Interviewer: This site on a bacterial acylphosphatase spans a helix and neighboring strands, with isoleucines set among lysines and glutamates. How does an antibody Fv cover the greasy side chains while accommodating the charges beside them?

The target sequence is: MPSIKRIHLIIHGIVQGVNFRFSTRQKALSLGLKGWVRNKKDGSVEAVAEGSEEAISEFIKWCNIGPEMANVTKVQIKEVTASSMLGKFSIEF

The starting binder is: VH: DVQLVESGGGLVQPGGSRKLSCAASGFTLLFYGMHWVRQAPEKGLEWVAYINQIGNNKYYADTVKGRFTISRDNPKNTLFLQMTSLRSEDTAMYYCARLKYYEDYYIDAFDVWGAGTTVTVSS VL: DIQLTQSPASLAVSLGQRVTISCRASESLLSDGYDSLQWYQQKPGQPPKLLIYAASKLASGVPARFSGSGSGTDFSLNIHPVEEDDIAMYFCQQLESNTATFGGGTKLEIK

A model of the two together, with the target as the first chain:
């Protein structure tokens, strides 16, 4: 049985000011994922995504690449235990 | 249980080639960057190579650059190290290691290691 | 390239005593309030095992008699009280970006 997975990601590189958050939301919605994405003050992008293992795997692959103008240099990922309900994938500020 | 198991070691002549495998179980390899670390007999630990989650970023120690290639097959949950132009100084126990991110502290560490596989380069 | 210098290279102590192992980095390891300095234990015939991450944080399942301290360039691993199970090699490690450096190791023996 496929299980629901939730991951927390920090995406490093040239990832702010390059349409990363918007593109991440578009990708996540296309995969049916719940969660959110935001910019951090240190220049990285932070996201939480929840869905099927297959959808999460595709999301991870996309996050290591990003939109055309981005240069992703590192993605830190931790699988997390759900502690609160997540809604439709959104951009958080 | 989370486990890493290396295989593919053995005796090889100088100039030869060998491909090591690292089979992961109990976790999804795609979620993790992975490393190879080696240890010559009666010596310390030497970092060898890194690969990110999808294989589009790889780094190598200067001592192996150009001769070793790290790769991964995520559907098969397996990491590899292709070694060519082997030298006597490559004789070592080779470990694969999982890179864990500790988000509360913004740092990475090797939280899981395999038992190792030995490569002996001898004429 | 960051170099790590461990001392001593080896030592032998009696059960119950305190051991302090030093690790010095050629450059500061401090970033965003934390140091990327790890300690690993390698018992005879076994792979390395993570003891300490972020200079001072105990890895899961590691007994409280192990502790780490220091910041910047100077770090220590402390073991007290030393038990027979602690016979091992101990390595410090820095991990910057996606590359790593290990110290030369310290061999701990029991008298």
């Amino acid at each position: 049985m496929p299980s629901i997975k939730r991951i927390h990601l920090i995406i490093h590189g040239i990832v702010q000011g390059v349409n990363f958050r918007f593109s991440t939301r578009q990708k996540a919605l296309s995969l049916g994922l719940k969660g959110w994405v935001r910019n951090k003050k240190d220049g990285s992008v932070e996201a939480v995504a929840e869905g099927s293992e297959e959808a999460i795997s595709e999301f991870i692959k996309w996050c290591n690449i990003g939109p055309e103008m981005a240069n992703v240099t590192k993605v830190q990922i931790k699988e997390v235990t759900a502690s609160s309900m997540l809604g439709k994938f959104s951009i958080e500020f | 249980d989370v486990q890493l198991v290396e295989s593919g070691g053995g005796l090889v002549q100088p100039g030869g080639s060998r491909k090591l495998s690292c089979a992961a179980s109990g976790f999804t390899l795609l979620f993790y960057g992975m490393h190879w670390v080696r240890q010559a007999p009666e010596k310390g630990l030497e970092w060898v190579a890194y690969i990110n989650q999808i294989g589009n970023n790889k780094y190598y120690a200067d001592t192996v650059k150009g001769r070793f290639t790290i790769s991964r097959d995520n559907p098969k949950n397996t990491l590899f190290l292709q070694m060519t132009s082997l030298r006597s100084e490559d004789t070592a126990m080779y470990y694969c290691a999982r890179l864990k991110y500790y988000e509360d502290y913004y740092i990475d560490a090797f939280d899981v290691w395999g038992a190792g596989t030995t490569v002996t380069v001898s004429s | 390239d960051i170099q790590l210098t461990q001392s001593p290279a080896s030592l032998a102590v009696s059960l119950g005593q305190r051991v302090t192992i030093s690790c010095r980095a050629s450059e500061s390891l401090l970033s965003d309030g934390y140091d990327s300095l790890q300690w690993y234990q390698q018992k005879p015939g076994q792979p390395p095992k993570l003891l300490i991450y972020a200079a001072s944080k105990l890895a899961s399942g590691v007994p409280a008699r192990f502790s780490g301290s220091g910041s910047g360039t100077d770090f220590s691993l402390n073991i007290h009280p030393v038990e027979e199970d602690d016979i091992a090699m101990y390595f410090c490690q820095q991990l910057e970006s996606n590359t790593a450096t290990f110290g030369g190791g310290t061999k701990l023996e029991i008298k």

Designer: Each substitution probes that balance against the working design, the best so far. All structures and binding outcomes here are computed, not measured. Heavy and light residues belong to the binder, numbered sequentially along each chain.

Interviewer: Should I prioritize heavy Glu103→Leu when choosing binders to make?

Designer: Yes, predicted binding rises, and this becomes the working design. In CDR-H3, glutamate forms a salt bridge with target Lys78. Leucine gives that up, but still lies against the lysine and also reaches target His8. Elsewhere, heavy Thr28 gains a hydrogen bond to target Glu53. Nonpolar coverage of these strands seems worth more than the charge pair.

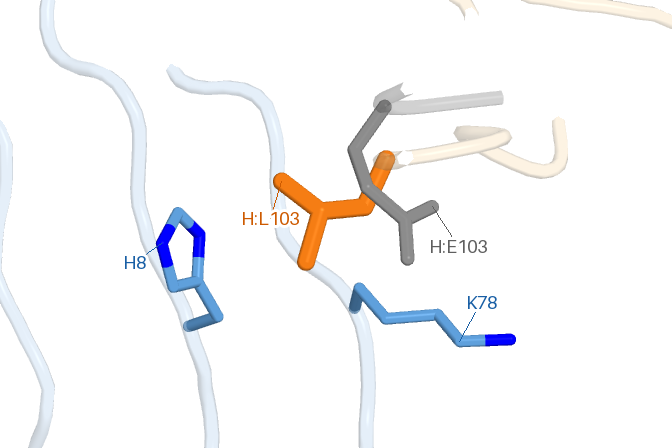
Heavy Glu103→Leu beside target His8 and Lys78, with the old side chain gray, the new one orange and target residues blue. Dashes in these pictures mark polar contacts in a single prediction; the text counts only contacts that most of the models share.

Interviewer: What follows from heavy Gln53→Asp with light Asn98→Glu?

Designer: Decline, predicted to be large, with no reliable binding arrangement. In the working design, heavy Gln53 of CDR-H2 rests on target Ile60 and Ile77 and hydrogen-bonds to the Val75 backbone, while light Asn98 of CDR-L3 meets target Lys74. A short, charged aspartate may suit that greasy spot poorly, but either substitution could be responsible.

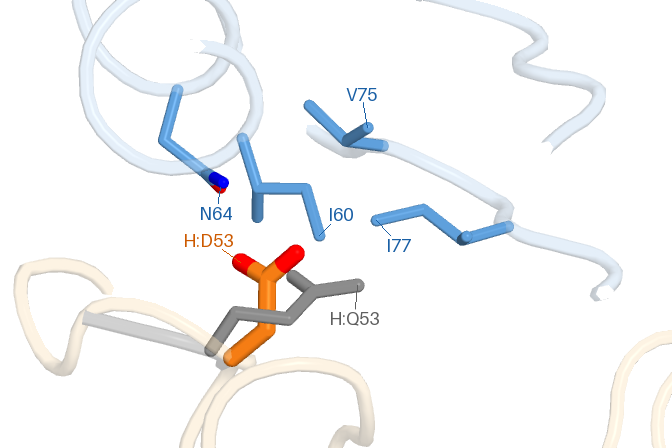
Heavy Gln53→Asp laid onto the earlier design's pose, near target Ile60, Val75 and Ile77.

Interviewer: What do heavy Ile54→Arg and Asn56→Leu do?

Designer: They greatly weaken predicted binding, and again no dependable complex emerges. Heavy Ile54 normally lies along the target helix at Lys61, Asn64 and Ile65, and heavy Asn56 hydrogen-bonds to that Asn64's backbone. Arginine would bring positive charge near the lysine, and leucine's side chain cannot hydrogen-bond, so both are plausible liabilities.

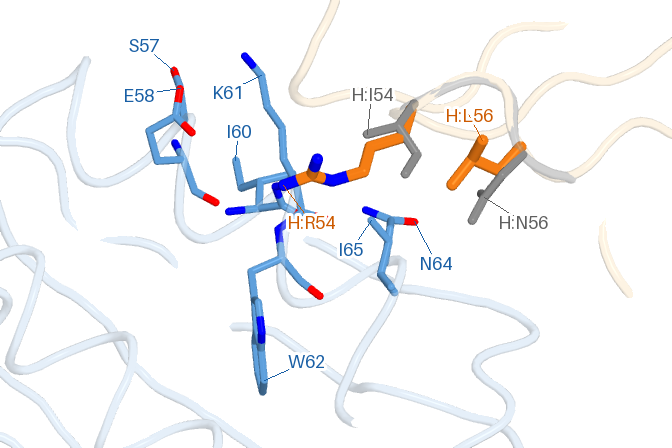
Heavy Ile54→Arg and Asn56→Leu laid onto the earlier design's pose, near target Lys61, Asn64 and Ile65.

Interviewer: Would you prioritize heavy Leu30→Ile with Tyr101→Phe?

Designer: Yes, predicted binding rises sharply, and both enter the working design. Heavy position 30, in CDR-H1, still touches target Ser57, Ile60 and Lys61. Heavy 101, in CDR-H3, still covers target Ile10, Gln76 and Ile77, where shedding a hydroxyl may ease burial. Heavy Tyr32 gains a hydrogen bond to target Glu79, and light Asp32 no longer crowds the like-charged target Asp42, though heavy Asp108 loses its salt bridge to target Lys74. Neither substitution can take sole credit.

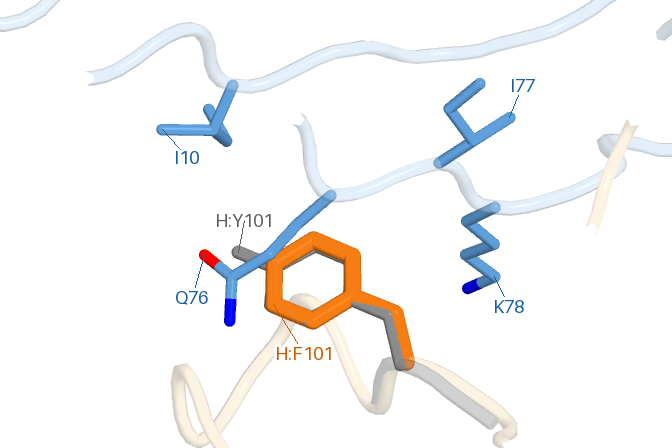
Heavy Tyr101→Phe with target Ile10, Gln76, Ile77 and Lys78.

Interviewer: How would you sum up heavy Ile30→Leu, Leu103→Ile and Tyr106→Val?

Designer: A predicted decline. Heavy 30 keeps its partners, but heavy 103, which by now also reaches target Ile10, loses that contact as isoleucine. Heavy Tyr106 covers the same Ile10 and hydrogen-bonds to target Lys40, whereas valine only grazes target Gln76. Uncovering Ile10 is a likely cost, although the substitutions aren't separated.

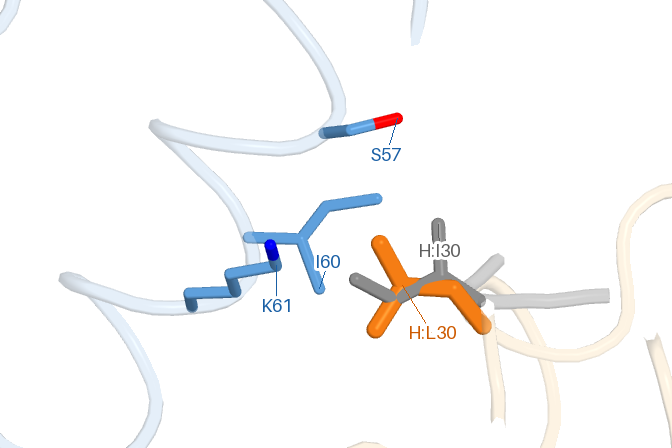
Heavy Ile30→Leu against target Ser57, Ile60 and Lys61.

Interviewer: What happens with heavy Thr28→Val and Asn52→Asp?

Designer: Modelled binding weakens. Valine has threonine's shape and stays against target Glu53, but lacks the hydroxyl to hydrogen-bond with it. Aspartate loses the asparagine's hydrogen bond to target Asn64 and hardly reaches it. Both remove a hydrogen-bond donor, which suggests that shape alone is insufficient along this helix.

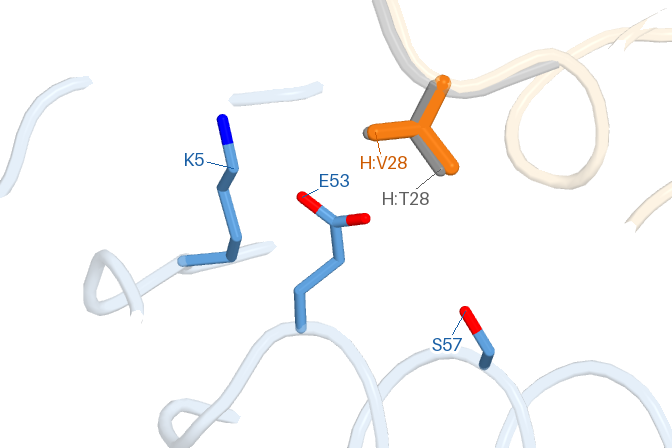
Heavy Thr28→Val near target Lys5, Glu53 and Ser57.

Interviewer: Is heavy Asn57→Tyr with Leu103→Lys worth making?

Designer: No, predicted binding falls steeply. Where asparagine only skims the target, tyrosine hydrogen-bonds to the Val72 backbone and leans on Thr73. But lysine at heavy 103 loses target Ile10 and places positive charge beside target His8 and Lys78. I suspect the lysine, though the tyrosine's new contacts don't prove it harmless.

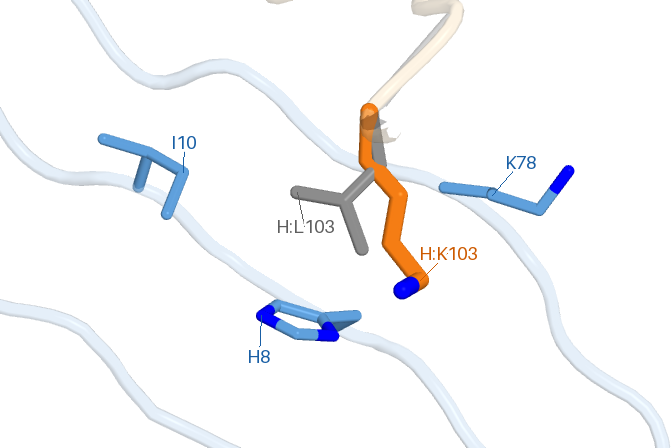
Heavy Leu103→Lys beside target His8, Ile10 and Lys78.

Interviewer: Give me a brief verdict on heavy Phe31→Tyr, Gln53→Tyr and Tyr106→Trp.

Designer: A severe predicted decline, without a credible docked structure. In the working design, heavy Phe31 nestles among target Lys5, Ile7, Ile56, Ile60 and Glu79. All the replacements add bulk, at positions already in contact with the target. Crowding is plausible, but there are no trustworthy new contacts to check it against.

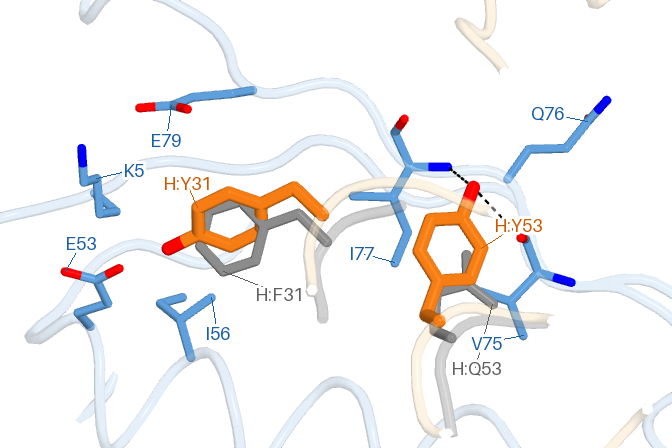
Heavy Phe31→Tyr and Gln53→Tyr with target Lys5, Ile56, Val75, Ile77 and Glu79.

Interviewer: What does heavy Gln53→Phe do by itself?

Designer: It weakens predicted binding greatly. The ring touches target Ile60, Val75 and Ile77, but cannot make glutamine's hydrogen bond to the Val75 backbone. Heavy Ile54 also loses target Ile65, and heavy Leu103 loses target Lys78. I infer that this spot needs a slender side chain with a polar tip, despite its greasy surroundings.

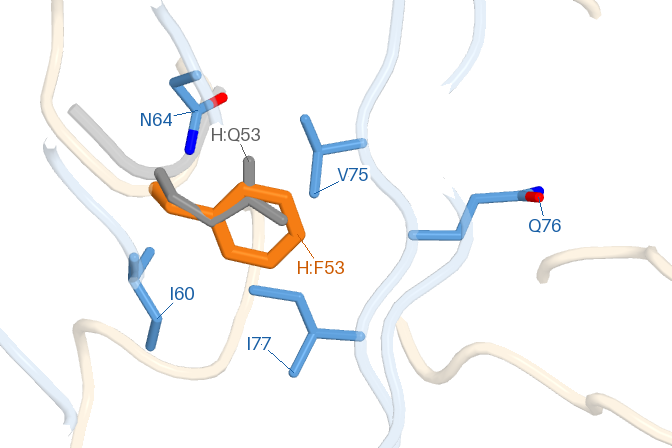
Heavy Gln53→Phe among target Ile60, Val75 and Ile77.

Interviewer: Should heavy Tyr32→Phe, Asn52→Asp and Phe101→Leu get priority?

Designer: No, expected binding drops a long way. Without its hydroxyl, heavy 32 loses the hydrogen bond to target Glu79, and heavy Asp52 again loses the one to target Asn64. Leucine at heavy 101 trades target Ile10 for Lys78, and heavy Leu103 leaves Ile10 too. Both polar anchoring and nonpolar coverage suffer, so the blame can't be apportioned.

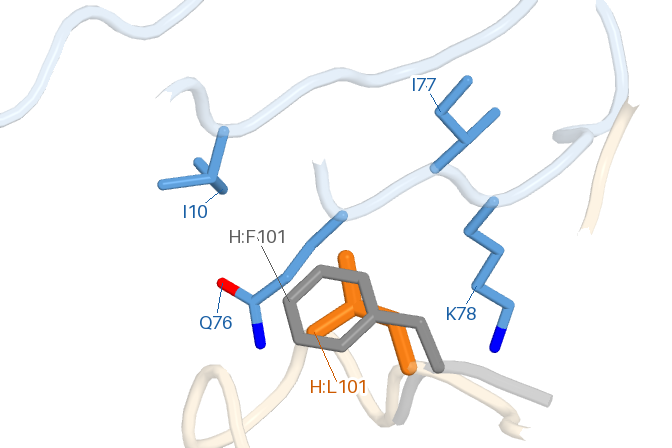
Heavy Phe101→Leu with target Ile10, Gln76, Ile77 and Lys78.

Interviewer: A verdict on heavy Phe31→Tyr, Gln53→Glu and Tyr106→Leu?

Designer: Decline, by prediction. Heavy Tyr31 loses target Lys5 and Ile7, and heavy Leu106 loses target Ile10 and Lys40. Heavy Glu53 stays against target Ile60 and Ile77 but loses the backbone hydrogen bond. That would fit glutamine donating to a carbonyl, which charged glutamate cannot do, though other losses accompany it here.

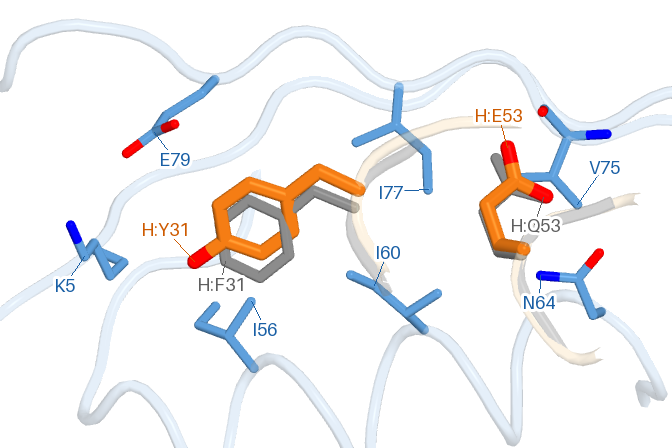
Heavy Phe31→Tyr and Gln53→Glu near target Ile56, Ile60, Val75, Ile77 and Glu79.

Interviewer: What does heavy Lys100→Glu do to binding?

Designer: Nothing notable; predicted binding holds about steady, and the working design stays. This CDR-H3 lysine has no lasting target contact, whereas glutamate forms a salt bridge with target Lys78. Heavy Asp108 also regains its bridge to target Lys74. However, heavy Tyr32 loses its bond to target Glu79, heavy Leu103 loses target Ile10, and light Asp32 approaches target Asp42. The gains and losses may cancel.

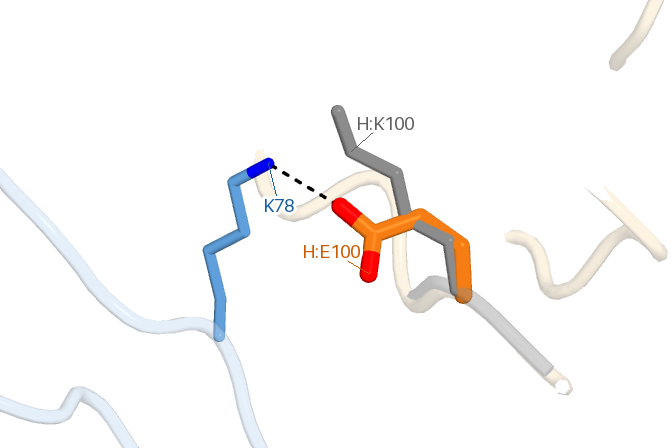
Heavy Lys100→Glu beside target Lys78.

Interviewer: Should I prioritize heavy Asn57→Thr?

Designer: There's no particular reason to; predicted binding is essentially unchanged, so asparagine stays. It only brushes target Val72 and Thr73, and threonine makes no persistent contact. At this edge of CDR-H2, there seems little to lose by swapping small polar residues.

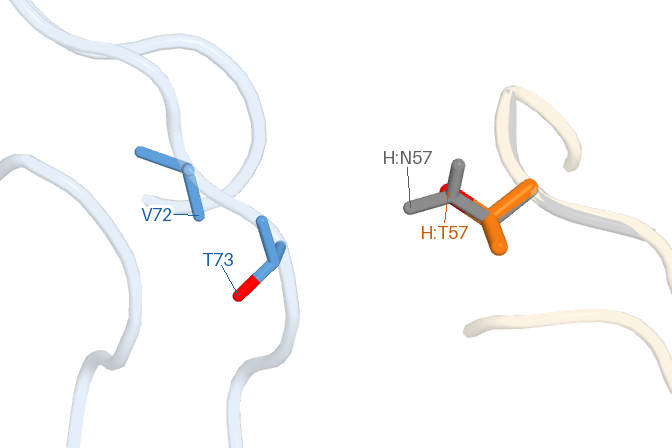
Heavy Asn57→Thr near target Val72 and Thr73.

Interviewer: And the consequence of heavy Gln53→Thr, in short?

Designer: A predicted decline. Threonine finds a hydrogen bond to target Asn64, but gives up Ile60, Ile77 and the Val75 backbone. Heavy Ile54 meanwhile exchanges target Ile65 for Ile60. Polarity alone apparently isn't enough: glutamine also has the length to reach the strand.

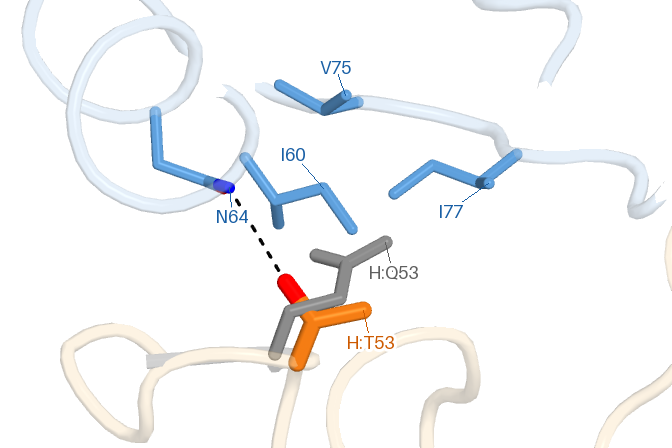
Heavy Gln53→Thr with target Ile60, Asn64, Val75 and Ile77.

Interviewer: What do heavy Phe31→Ile, heavy Asn57→Lys and light Asp32→Lys do?

Designer: They strengthen predicted binding, and all are carried forward. In CDR-L1, aspartate has no steady contact, while lysine forms a salt bridge with target Asp42, the charge that aspartate sits uncomfortably near in several variants. Heavy Ile31 keeps target Glu79 and gains Ile77, but leaves Lys5, Ile7, Ile56 and Ile60. Heavy Lys57 still just skims target Val72 and Thr73. The charge reversal is an attractive explanation, but it isn't tested alone.

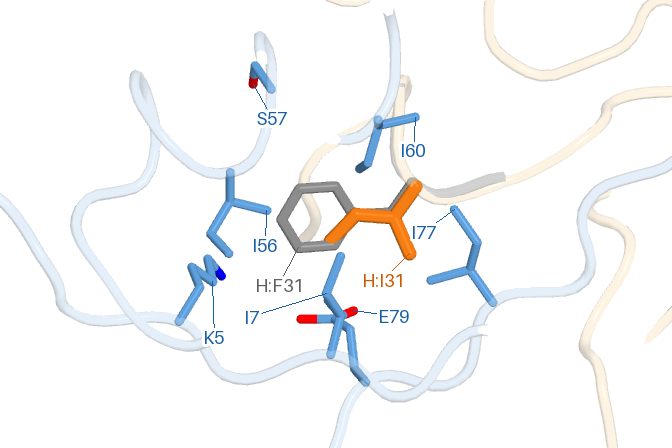
Heavy Phe31→Ile with target Ile7, Ile56, Ile60, Ile77 and Glu79.

Interviewer: Which design comes out best overall?

Designer: That one, with a confidently modelled interface and predicted binding far better than the start. It carries heavy Leu30→Ile, Phe31→Ile, Asn57→Lys, Tyr101→Phe and Glu103→Leu, plus light Asp32→Lys.

Its sequence is: VH: DVQLVESGGGLVQPGGSRKLSCAASGFTLIIYGMHWVRQAPEKGLEWVAYINQIGNKKYYADTVKGRFTISRDNPKNTLFLQMTSLRSEDTAMYYCARLKFYLDYYIDAFDVWGAGTTVTVSS VL: DIQLTQSPASLAVSLGQRVTISCRASESLLSKGYDSLQWYQQKPGQPPKLLIYAASKLASGVPARFSGSGSGTDFSLNIHPVEEDDIAMYFCQQLESNTATFGGGTKLEIK

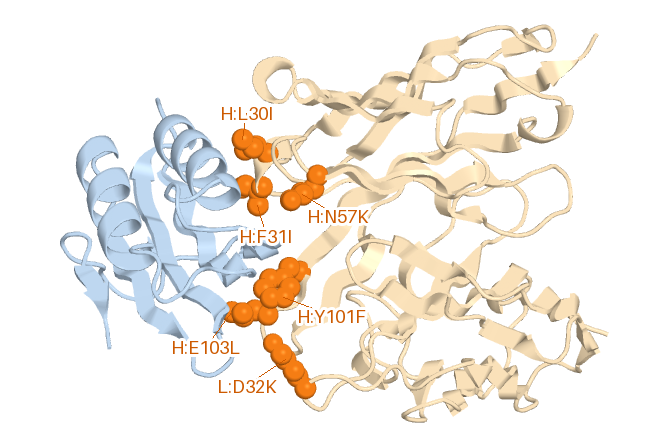
The whole final complex, with the target pale blue, the binder pale orange and side chains that differ from the start as orange spheres.

Interviewer: So what does this target want from a binder?

Designer: The predictions favor nonpolar coverage secured by well-placed hydrogen bonds, mostly from the heavy chain. Heavy Ile30 and Ile54 cover the helix. Heavy Ile31 meets target Ile77, while heavy Phe101, Leu103 and Tyr106 gather around target Ile10.

The clearest single-position preferences are leucine over glutamate at heavy 103, and glutamine at heavy 53, where it both covers isoleucines and bonds to the target Val75 backbone. Combined substitutions suggest keeping heavy Thr28, Tyr32 and Asn52 as donors to target Glu53, Glu79 and Asn64, and placing a positive charge at light 32, opposite target Asp42.

The predictions argue against bulky, short or acidic replacements at heavy 53 and, less certainly, against positive charge at heavy 54 or 103 and changes that uncover target Ile10. An extra salt bridge to target Lys78 brings no predicted gain when other contacts are lost along the way.